How can a binder settle on a surface where acidic, basic and greasy side chains lie close together? Covering a charge costs it contact with water, so the binder must offer something in return while also fitting the nonpolar patches. Here the target is ribonuclease VapC from a Candidatus Woesearchaeota archaeon, and the binder is a nanobody.

Target: MESKICLDTDVVVNFLRGNKQEAEFIRSKEESADLAITYITLFELYYGAYKSSKKKDNVEAISNFLNRIKILNFTEESTRKAGELLAKLEKEGNIIEFRDLLIGTIALVDNYSMKTGNIKHFSKIDGLKILT

Starting nanobody: QVQLAESGGGLVQAGGSLRLSCAASGRGFGPSSMGWFRQAPGKERDFVAGIGWDGGSTYYADSVKGRFTITRDNYKNTLYLQMDSLKPEDTAVYYCKGAYRDFAPLRSADVWGQGTLVTVSS

This is the structural model for those sequences.
């Protein structure tokens, strides 16, 4: 049975920069897990690439990475769930950054666990499993 | 980087009013909800008031409902808390809070101000 793991942007950036811990995590999971990112993460990756001094190289690195993973969509179902959750969190006085909300909700709706260094923020999303 | 700074605290007699301000520096507010919290001596930090992502929806703790009003001025990047009919139990350090996702490093963070003391004498 294949586990389903959604990678937050920080994990992907660290991997693309050659960080040993993230490389070991992704390599160990590529054969045994369904690895994905969201289109929110893809936007953040391209934004980072186009802001950098090495635009062409970084865009190519992203393209090569995309051959290895699945990209999760922002669907009607995840849109509805994100709206419900944001309204609930606001009413409870729980402040969450908008991109964290979207990334976590897309992963939640598609039944993905979340791999992230931003554990505290994704923990605000009820039902989302966060890999440590 | 965003930094939040509260002002407007002070000593006031019961029944009085104060207006707190929270100024955002750096890139300012984002399209995120914001809120006011308070911490009385020896207690946990409690929610006071929030303003929603749409900039119009407001939320209040039961203890302040009808007495406090939260507003937001996105042009000035300032969050306000109007506190009327103050009671001694409103004595606390008041904090504003937002949430941000920085790009370099790519990290989510809760951002708190340093706090402003409100003392309500009987």
């Amino acid at each position: 049975m294949e586990s389903k793991i959604c990678l937050d942007t920080d994990v992907v950036v660290n991997f693309l920069r050659g960080n040993k811990q993230e490389a070991e995590f992704i390599r160990s999971k590529e054969e045994s897990a369904d690895l994905a990112i969201t289109y929110i993460t893809l936007f953040e990756l391209y934004y980072g690439a186009y802001k950098s001094s090495k635009k062409k190289d970084n865009v190519e690195a992203i393209s090569n990475f995309l051959n290895r993973i699945k990209i999760l969509n922002f669907t009607e179902e995840s849109t509805r769930k994100a709206g419900e959750l944001l309204a609930k969190l606001e009413k409870e006085g729980n402040i969450i950054e908008f991109r964290d909300l979207l990334i976590g909700t897309i992963a939640l709706v598609d039944n993905y666990s979340m791999k992230t260094g931003n554990i505290k923020h994704f923990s605000k999303i009820d039902g989302l499993k966060i890999l440590t | 980087q965003v930094q939040l700074a509260e002002s407007g605290g002070g000593l006031v007699q019961a029944g009085g009013s104060l207006r707190l301000s929270c100024a955002a520096s750096g890139r300012g507010f984002g399209p995120s909800s914001m809120g006011w919290f308070r911490q009385a001596p020896g207690k946990e930090r409690d929610f006071v008031a929030g303003i929603g992502w749409d900039g119009g929806s407001t939320y209040y703790a039961d203890s302040v409902k009808g007495r406090f009003t939260i507003t937001r001025d996105n042009y000035k990047n300032t969050l306000y808390l109007q506190m009327d009919s103050l009671k001694p139990e409103d004595t606390a350090v008041y904090y504003c809070k937002g949430a941000y996702r920085d790009f370099a490093p790519l990290r989510s963070a809760d951002v708190w101000g340093q706090g402003t003391l409100v003392t309500v004498s009987s």

The structures and binding effects below may be plausible, but all are computed and none is measured. Numbering is sequential along each chain, and residues are the binder's unless marked as the target's.

## Design 1: positions 100 and 101

In CDR3, Y100 grazes target E97, while R101 forms salt bridges with target D8, E44 and D100. Could Y100→N + R101→E cost the binder some of its grip?

Prediction: Yes, the grip loosens greatly, and no reliable pose emerges. Glutamate probably meets repulsion among these acids, though Y100→N may also contribute. The starting design remains the running best.

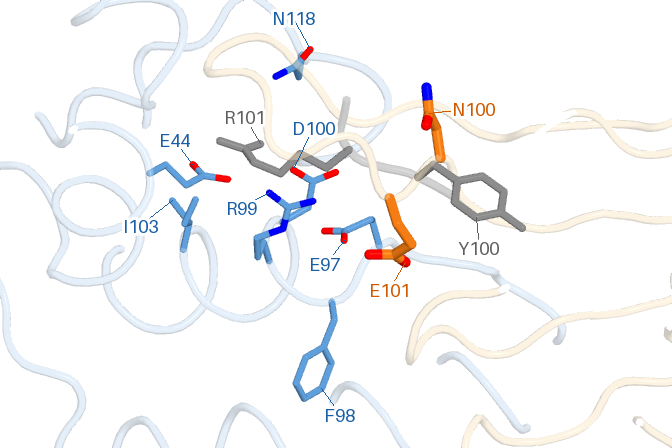
Y100→N + R101→E overlaid on the earlier pose near target E44, E97 and D100, with old side chains gray, new ones orange and target residues blue. Only one of the repeated predictions is pictured each time, with dashes for its possible hydrogen bonds; only those that persist from model to model count as bonds in the text.

## Design 2: positions 101 and 108

Near R101 and its salt bridges, S108 hydrogen-bonds to target D100 and N118. Is binding increased, decreased or unchanged by R101→G + S108→T?

Prediction: Sharply decreased, with no dependable pose. Glycine leaves the acids without a partner, and threonine's extra methyl may crowd a polar spot. Neither mutation is kept.

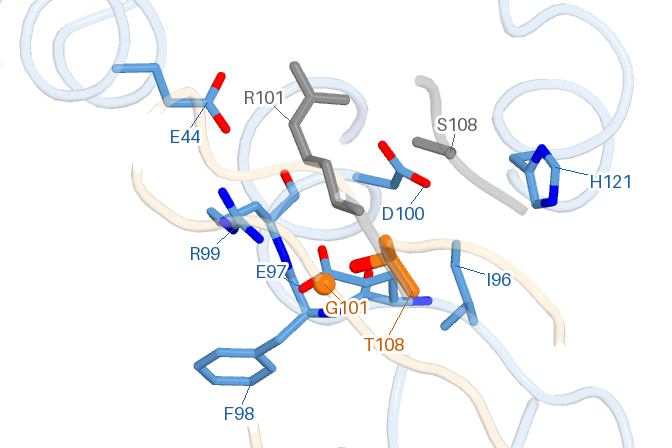
R101→G + S108→T overlaid on the earlier pose near target E44, D100 and H121.

## Design 3: positions 33 and 109

S33 in CDR1 rests against target E90, and A109 in CDR3 skims target H121. True or false: S33→M + A109→F weakens binding.

Prediction: False, binding strengthens. M33 reaches target I95 as well as E90, while F109 still only skims H121. S32 gains a hydrogen bond to the backbone of target F98, and A99 loses contact with target I95. Methionine's nonpolar reach may explain the gain, but neither mutation is tested alone. Both enter the running best.

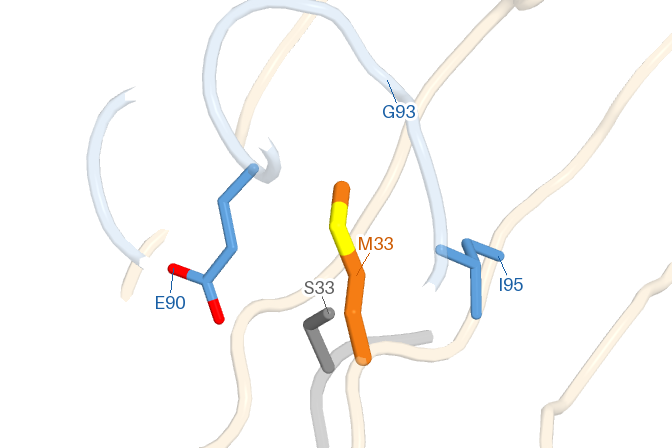
S33→M with target E90, G93 and I95.

## Design 4: positions 31 and 105

P31 in CDR1 brushes target E97 and F98, while P105 in CDR3 has no lasting target contact. Is P31→S + P105→G stronger or weaker than the running best?

Prediction: Stronger, and both mutations are carried forward. Neither new residue makes much contact. Elsewhere, A99 regains target I95 and the S108 backbone bonds to target H121, though other contacts fade, including the S32 bond to target F98. Removing the rigid prolines may let the loops settle better.

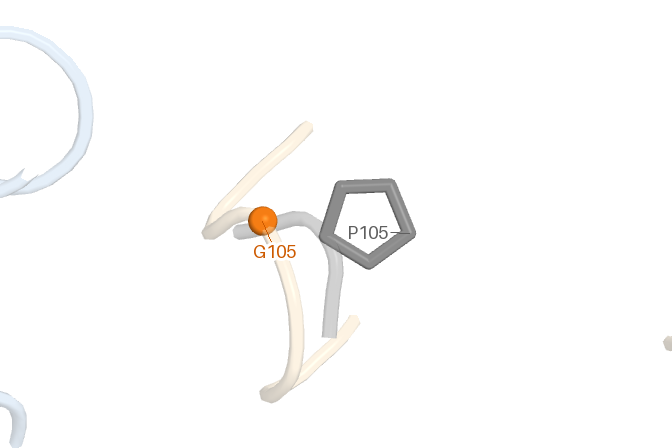
Close-up of P105→G, with no target residue near enough to draw.

## Design 5: position 52

G52 in CDR2 lies at the edge of target E90. Does G52→V impair binding?

Prediction: Yes, binding is impaired, so glycine stays. Valine hardly engages E90, and neighbouring W53 loses both its backbone hydrogen bond to that residue and its contact with target L86. The added side chain probably shifts the loop.

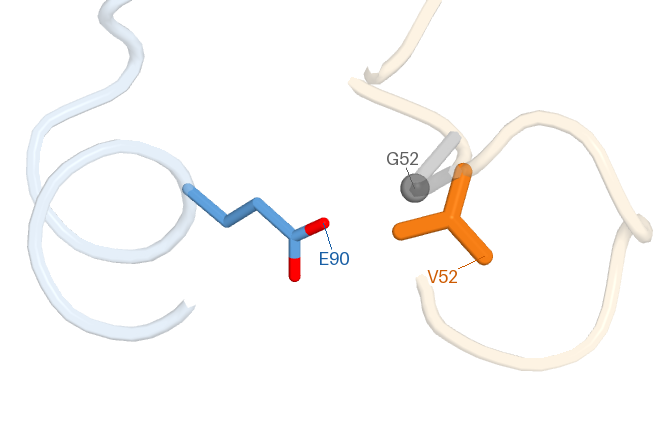
G52→V beside target E90.

## Design 6: position 34

M34 in CDR1 makes only glancing contact with target I95. Could M34→L loosen the binder's grip?

Prediction: No, the grip tightens, and L34 joins the running best. Leucine touches I95 just as lightly, so the contacts do not explain the gain. This position usually faces a nanobody's core, where leucine might support the loop better.

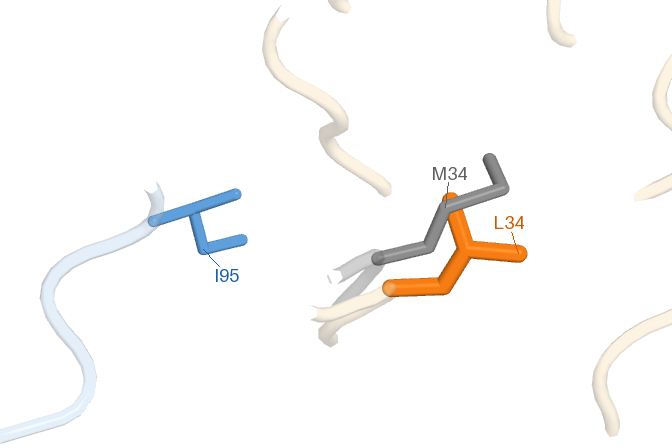
M34→L near target I95.

## Design 7: positions 52 and 105

G52 borders target E90, and G105 now lightly touches target T9, D10, E44 and R99. How should the effect of G52→Y + G105→H on binding be classified?

Prediction: Greatly decreased, with no trustworthy pose. Either ring could be too bulky for a place that glycine occupies. Both glycines stay.

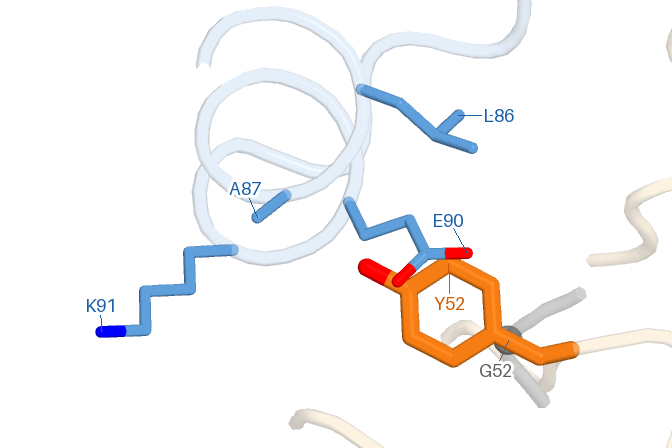
G52→Y overlaid on the earlier pose near target L86, A87, E90 and K91.

## Design 8: position 35

G35, at the end of CDR1, grazes target I95. True or false: G35→P makes a weaker binder.

Prediction: True, much weaker, and it is dropped. Proline presses against I95, but framework F37 loses that contact, and the backbones of F103 and S108 lose hydrogen bonds to target R99 and H121, respectively. Proline lacks a backbone NH and may distort the strand beneath the binding loops.

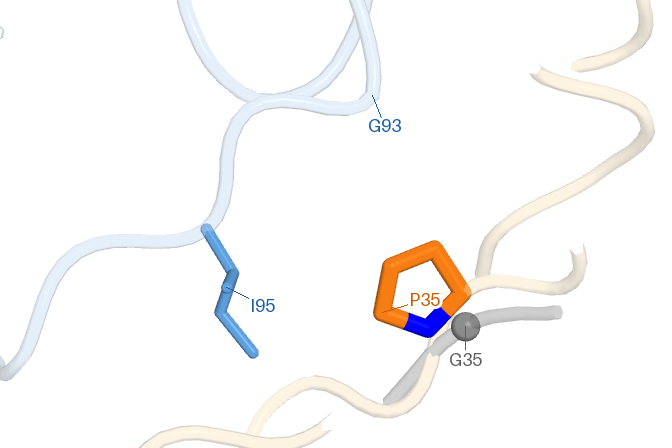
G35→P with target G93 and I95.

## Design 9: positions 52 and 101

G52 sits by target E90, and R101 pairs with target D8, E44 and D100. Which describes G52→S + R101→L: stronger than the running best, or weaker?

Prediction: Far weaker, and its placement is uncertain. Leucine cannot compensate the acidic cluster, and even serine might disturb CDR2. The running best stands.

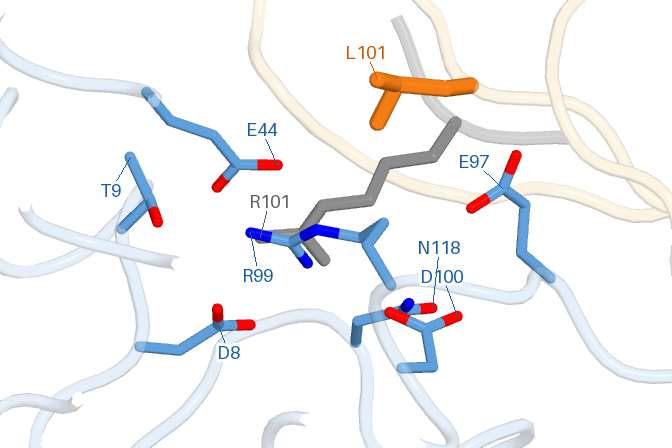
R101→L with target D8, E44, R99 and D100.

## Design 10: positions 98 and 101

G98 in CDR3 brushes target I95, while R101 holds its salt bridges. Does G98→K + R101→Y impair binding?

Prediction: Yes, it does, and the pair is discarded. K98 stays marginal to I95. Y101 hydrogen-bonds to target E44 and R99, but the salt bridges disappear, as do the bonds from S32 to target I96 and from D102 to target R99. Tyrosine seems only a partial substitute for a positive charge, although K98 may share the blame.

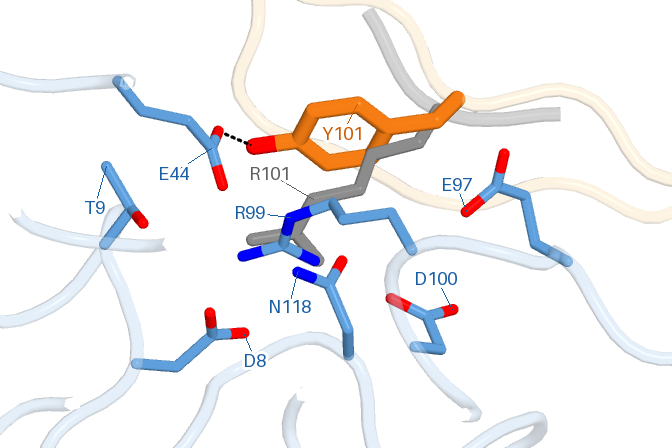
R101→Y with target D8, E44, R99 and D100.

## Design 11: position 106

L106 in CDR3 leans on target V13. Could L106→P cost the binder some grip?

Prediction: No, the grip stays about the same. Proline lies against target T9 and D10, and its backbone bonds to target N118, while F103 trades its hydrogen bond to target R99 for simple contact. Gains and losses appear to cancel, and the running best keeps leucine.

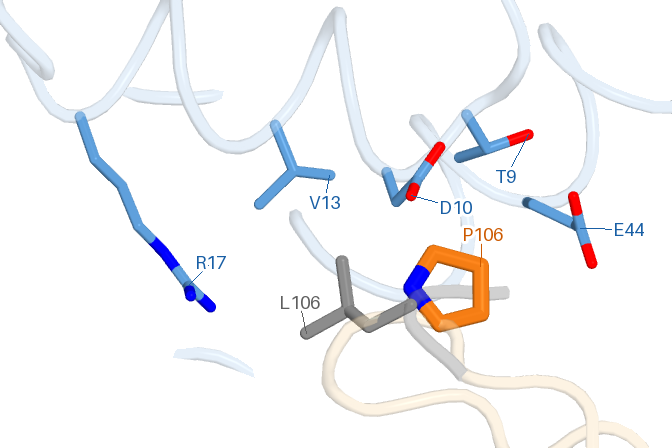
L106→P with target T9, D10 and V13.

## Design 12: positions 52 and 59

G52 skims target E90, while Y59, also in CDR2, hydrogen-bonds to it and lies against target K91. Does G52→K + Y59→V leave binding increased, decreased or unchanged?

Prediction: Decreased, so neither is kept. K52 forms a salt bridge with E90, but V59 scarcely reaches either target residue, and W53 loses its backbone bond to E90. The new charge pair apparently cannot repay those losses.

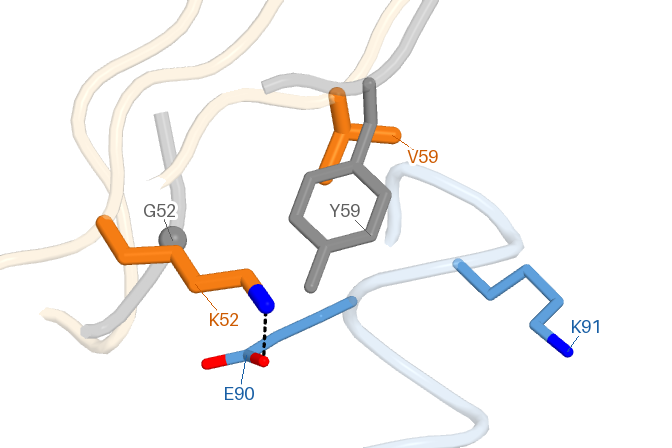
G52→K + Y59→V with target E90 and K91.

## Design 13: positions 100 and 108

Y100 grazes target E97. S108 hydrogen-bonds to target D100 and, through backbone, to target N118 and H121. True or false: Y100→F + S108→V weakens binding.

Prediction: True, severely, and no convincing pose remains. Each mutation removes a hydroxyl. Serine's is the likelier loss, given its bond to D100, but the effects cannot be separated. Both are rejected.

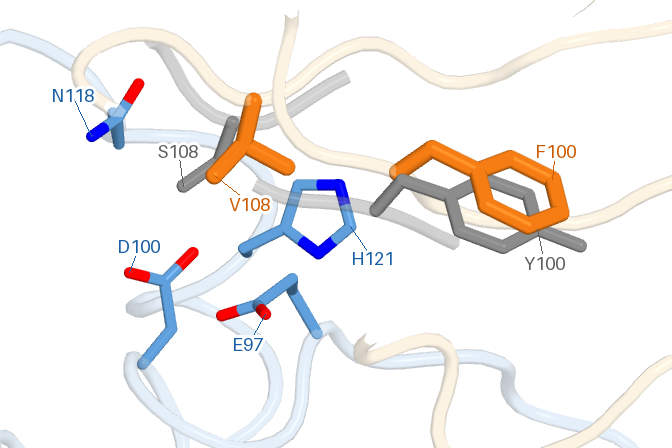
Y100→F + S108→V with target E97, D100, N118 and H121.

## Design 14: positions 59 and 102

Y59 engages target E90 and K91, and the backbone of D102 in CDR3 bonds to target R99. Is Y59→G + D102→Y a stronger or weaker binder than the running best?

Prediction: Much weaker, without a reliable pose. Glycine gives up the ring and its hydrogen bond, while tyrosine at 102 may upset the loop beside R101. The running best is unchanged.

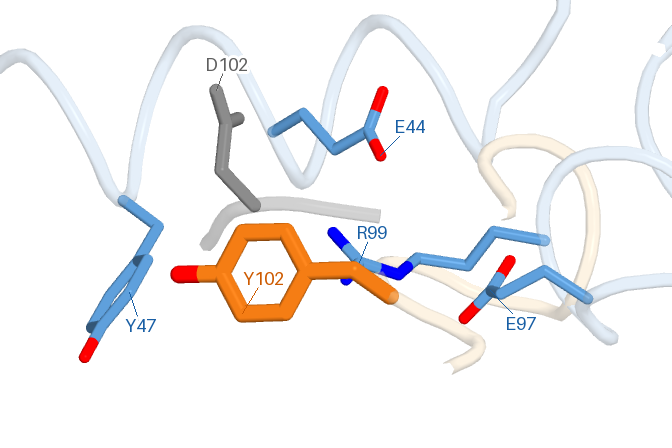
D102→Y overlaid on the earlier pose near target E44, Y47, E97 and R99.

## Design 15: positions 31 and 32

In CDR1, S31 brushes target I95 and F98, and S32 hydrogen-bonds to the backbone of target I96. Does S31→L + S32→I impair binding?

Prediction: Yes, heavily, leaving the pose in doubt. Isoleucine cannot make serine's side-chain hydrogen bond, and the larger residues may crowd the target's loop. Both serines stay.

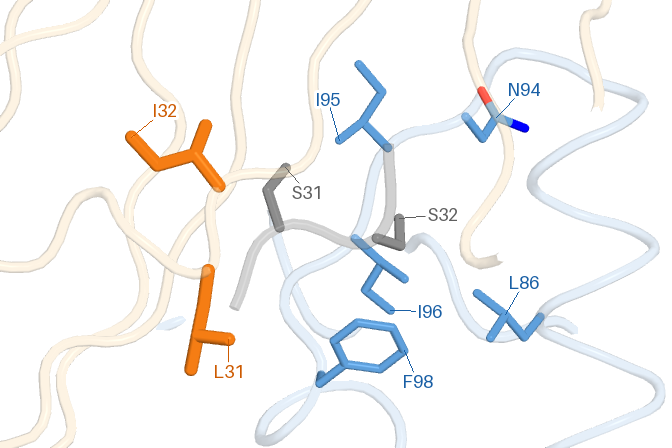
S31→L + S32→I overlaid on the earlier pose near target I95, I96 and F98.

## What this target wants

The overall best is design 6, carrying P31→S + S33→M + M34→L + P105→G + A109→F. It is predicted to bind far better than the start, with moderate confidence in the interface.

Final nanobody: QVQLAESGGGLVQAGGSLRLSCAASGRGFGSSMLGWFRQAPGKERDFVAGIGWDGGSTYYADSVKGRFTITRDNYKNTLYLQMDSLKPEDTAVYYCKGAYRDFAGLRSFDVWGQGTLVTVSS

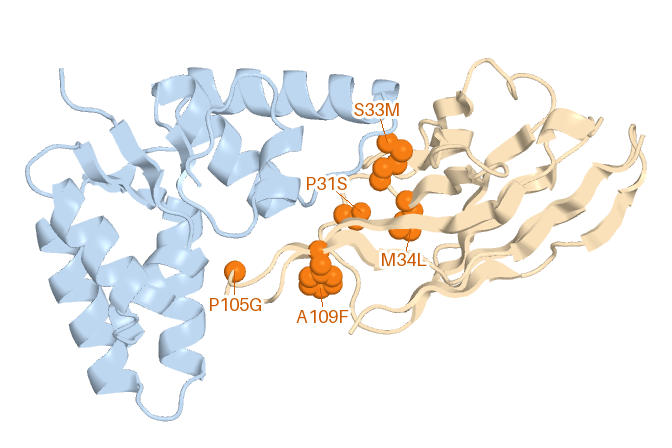
The final complex, target pale blue and binder pale orange, with side chains that differ from the start as orange spheres.

The predictions favor arginine at 101 for target D8, E44 and D100, and a small hydroxyl side chain at 108 for target D100, although both positions change only in paired mutations. D110 supplies the opposite charge for target K120 and K124.

They also favor nonpolar cover for target I95 from M33, F37 and A99, with S32 bonding to the neighbouring backbone and leucine at 34. Aromatic side chains complete the modelled interface: W53 against target L86 and F98, Y59 against target E90 and K91, and F103 against target Y47. Position 106 accepts leucine or proline.

The predictions argue against proline at 35, replacing glycine at 52, bulk at 31 and 32 together, and gaining a local contact at the expense of nearby hydrogen bonds.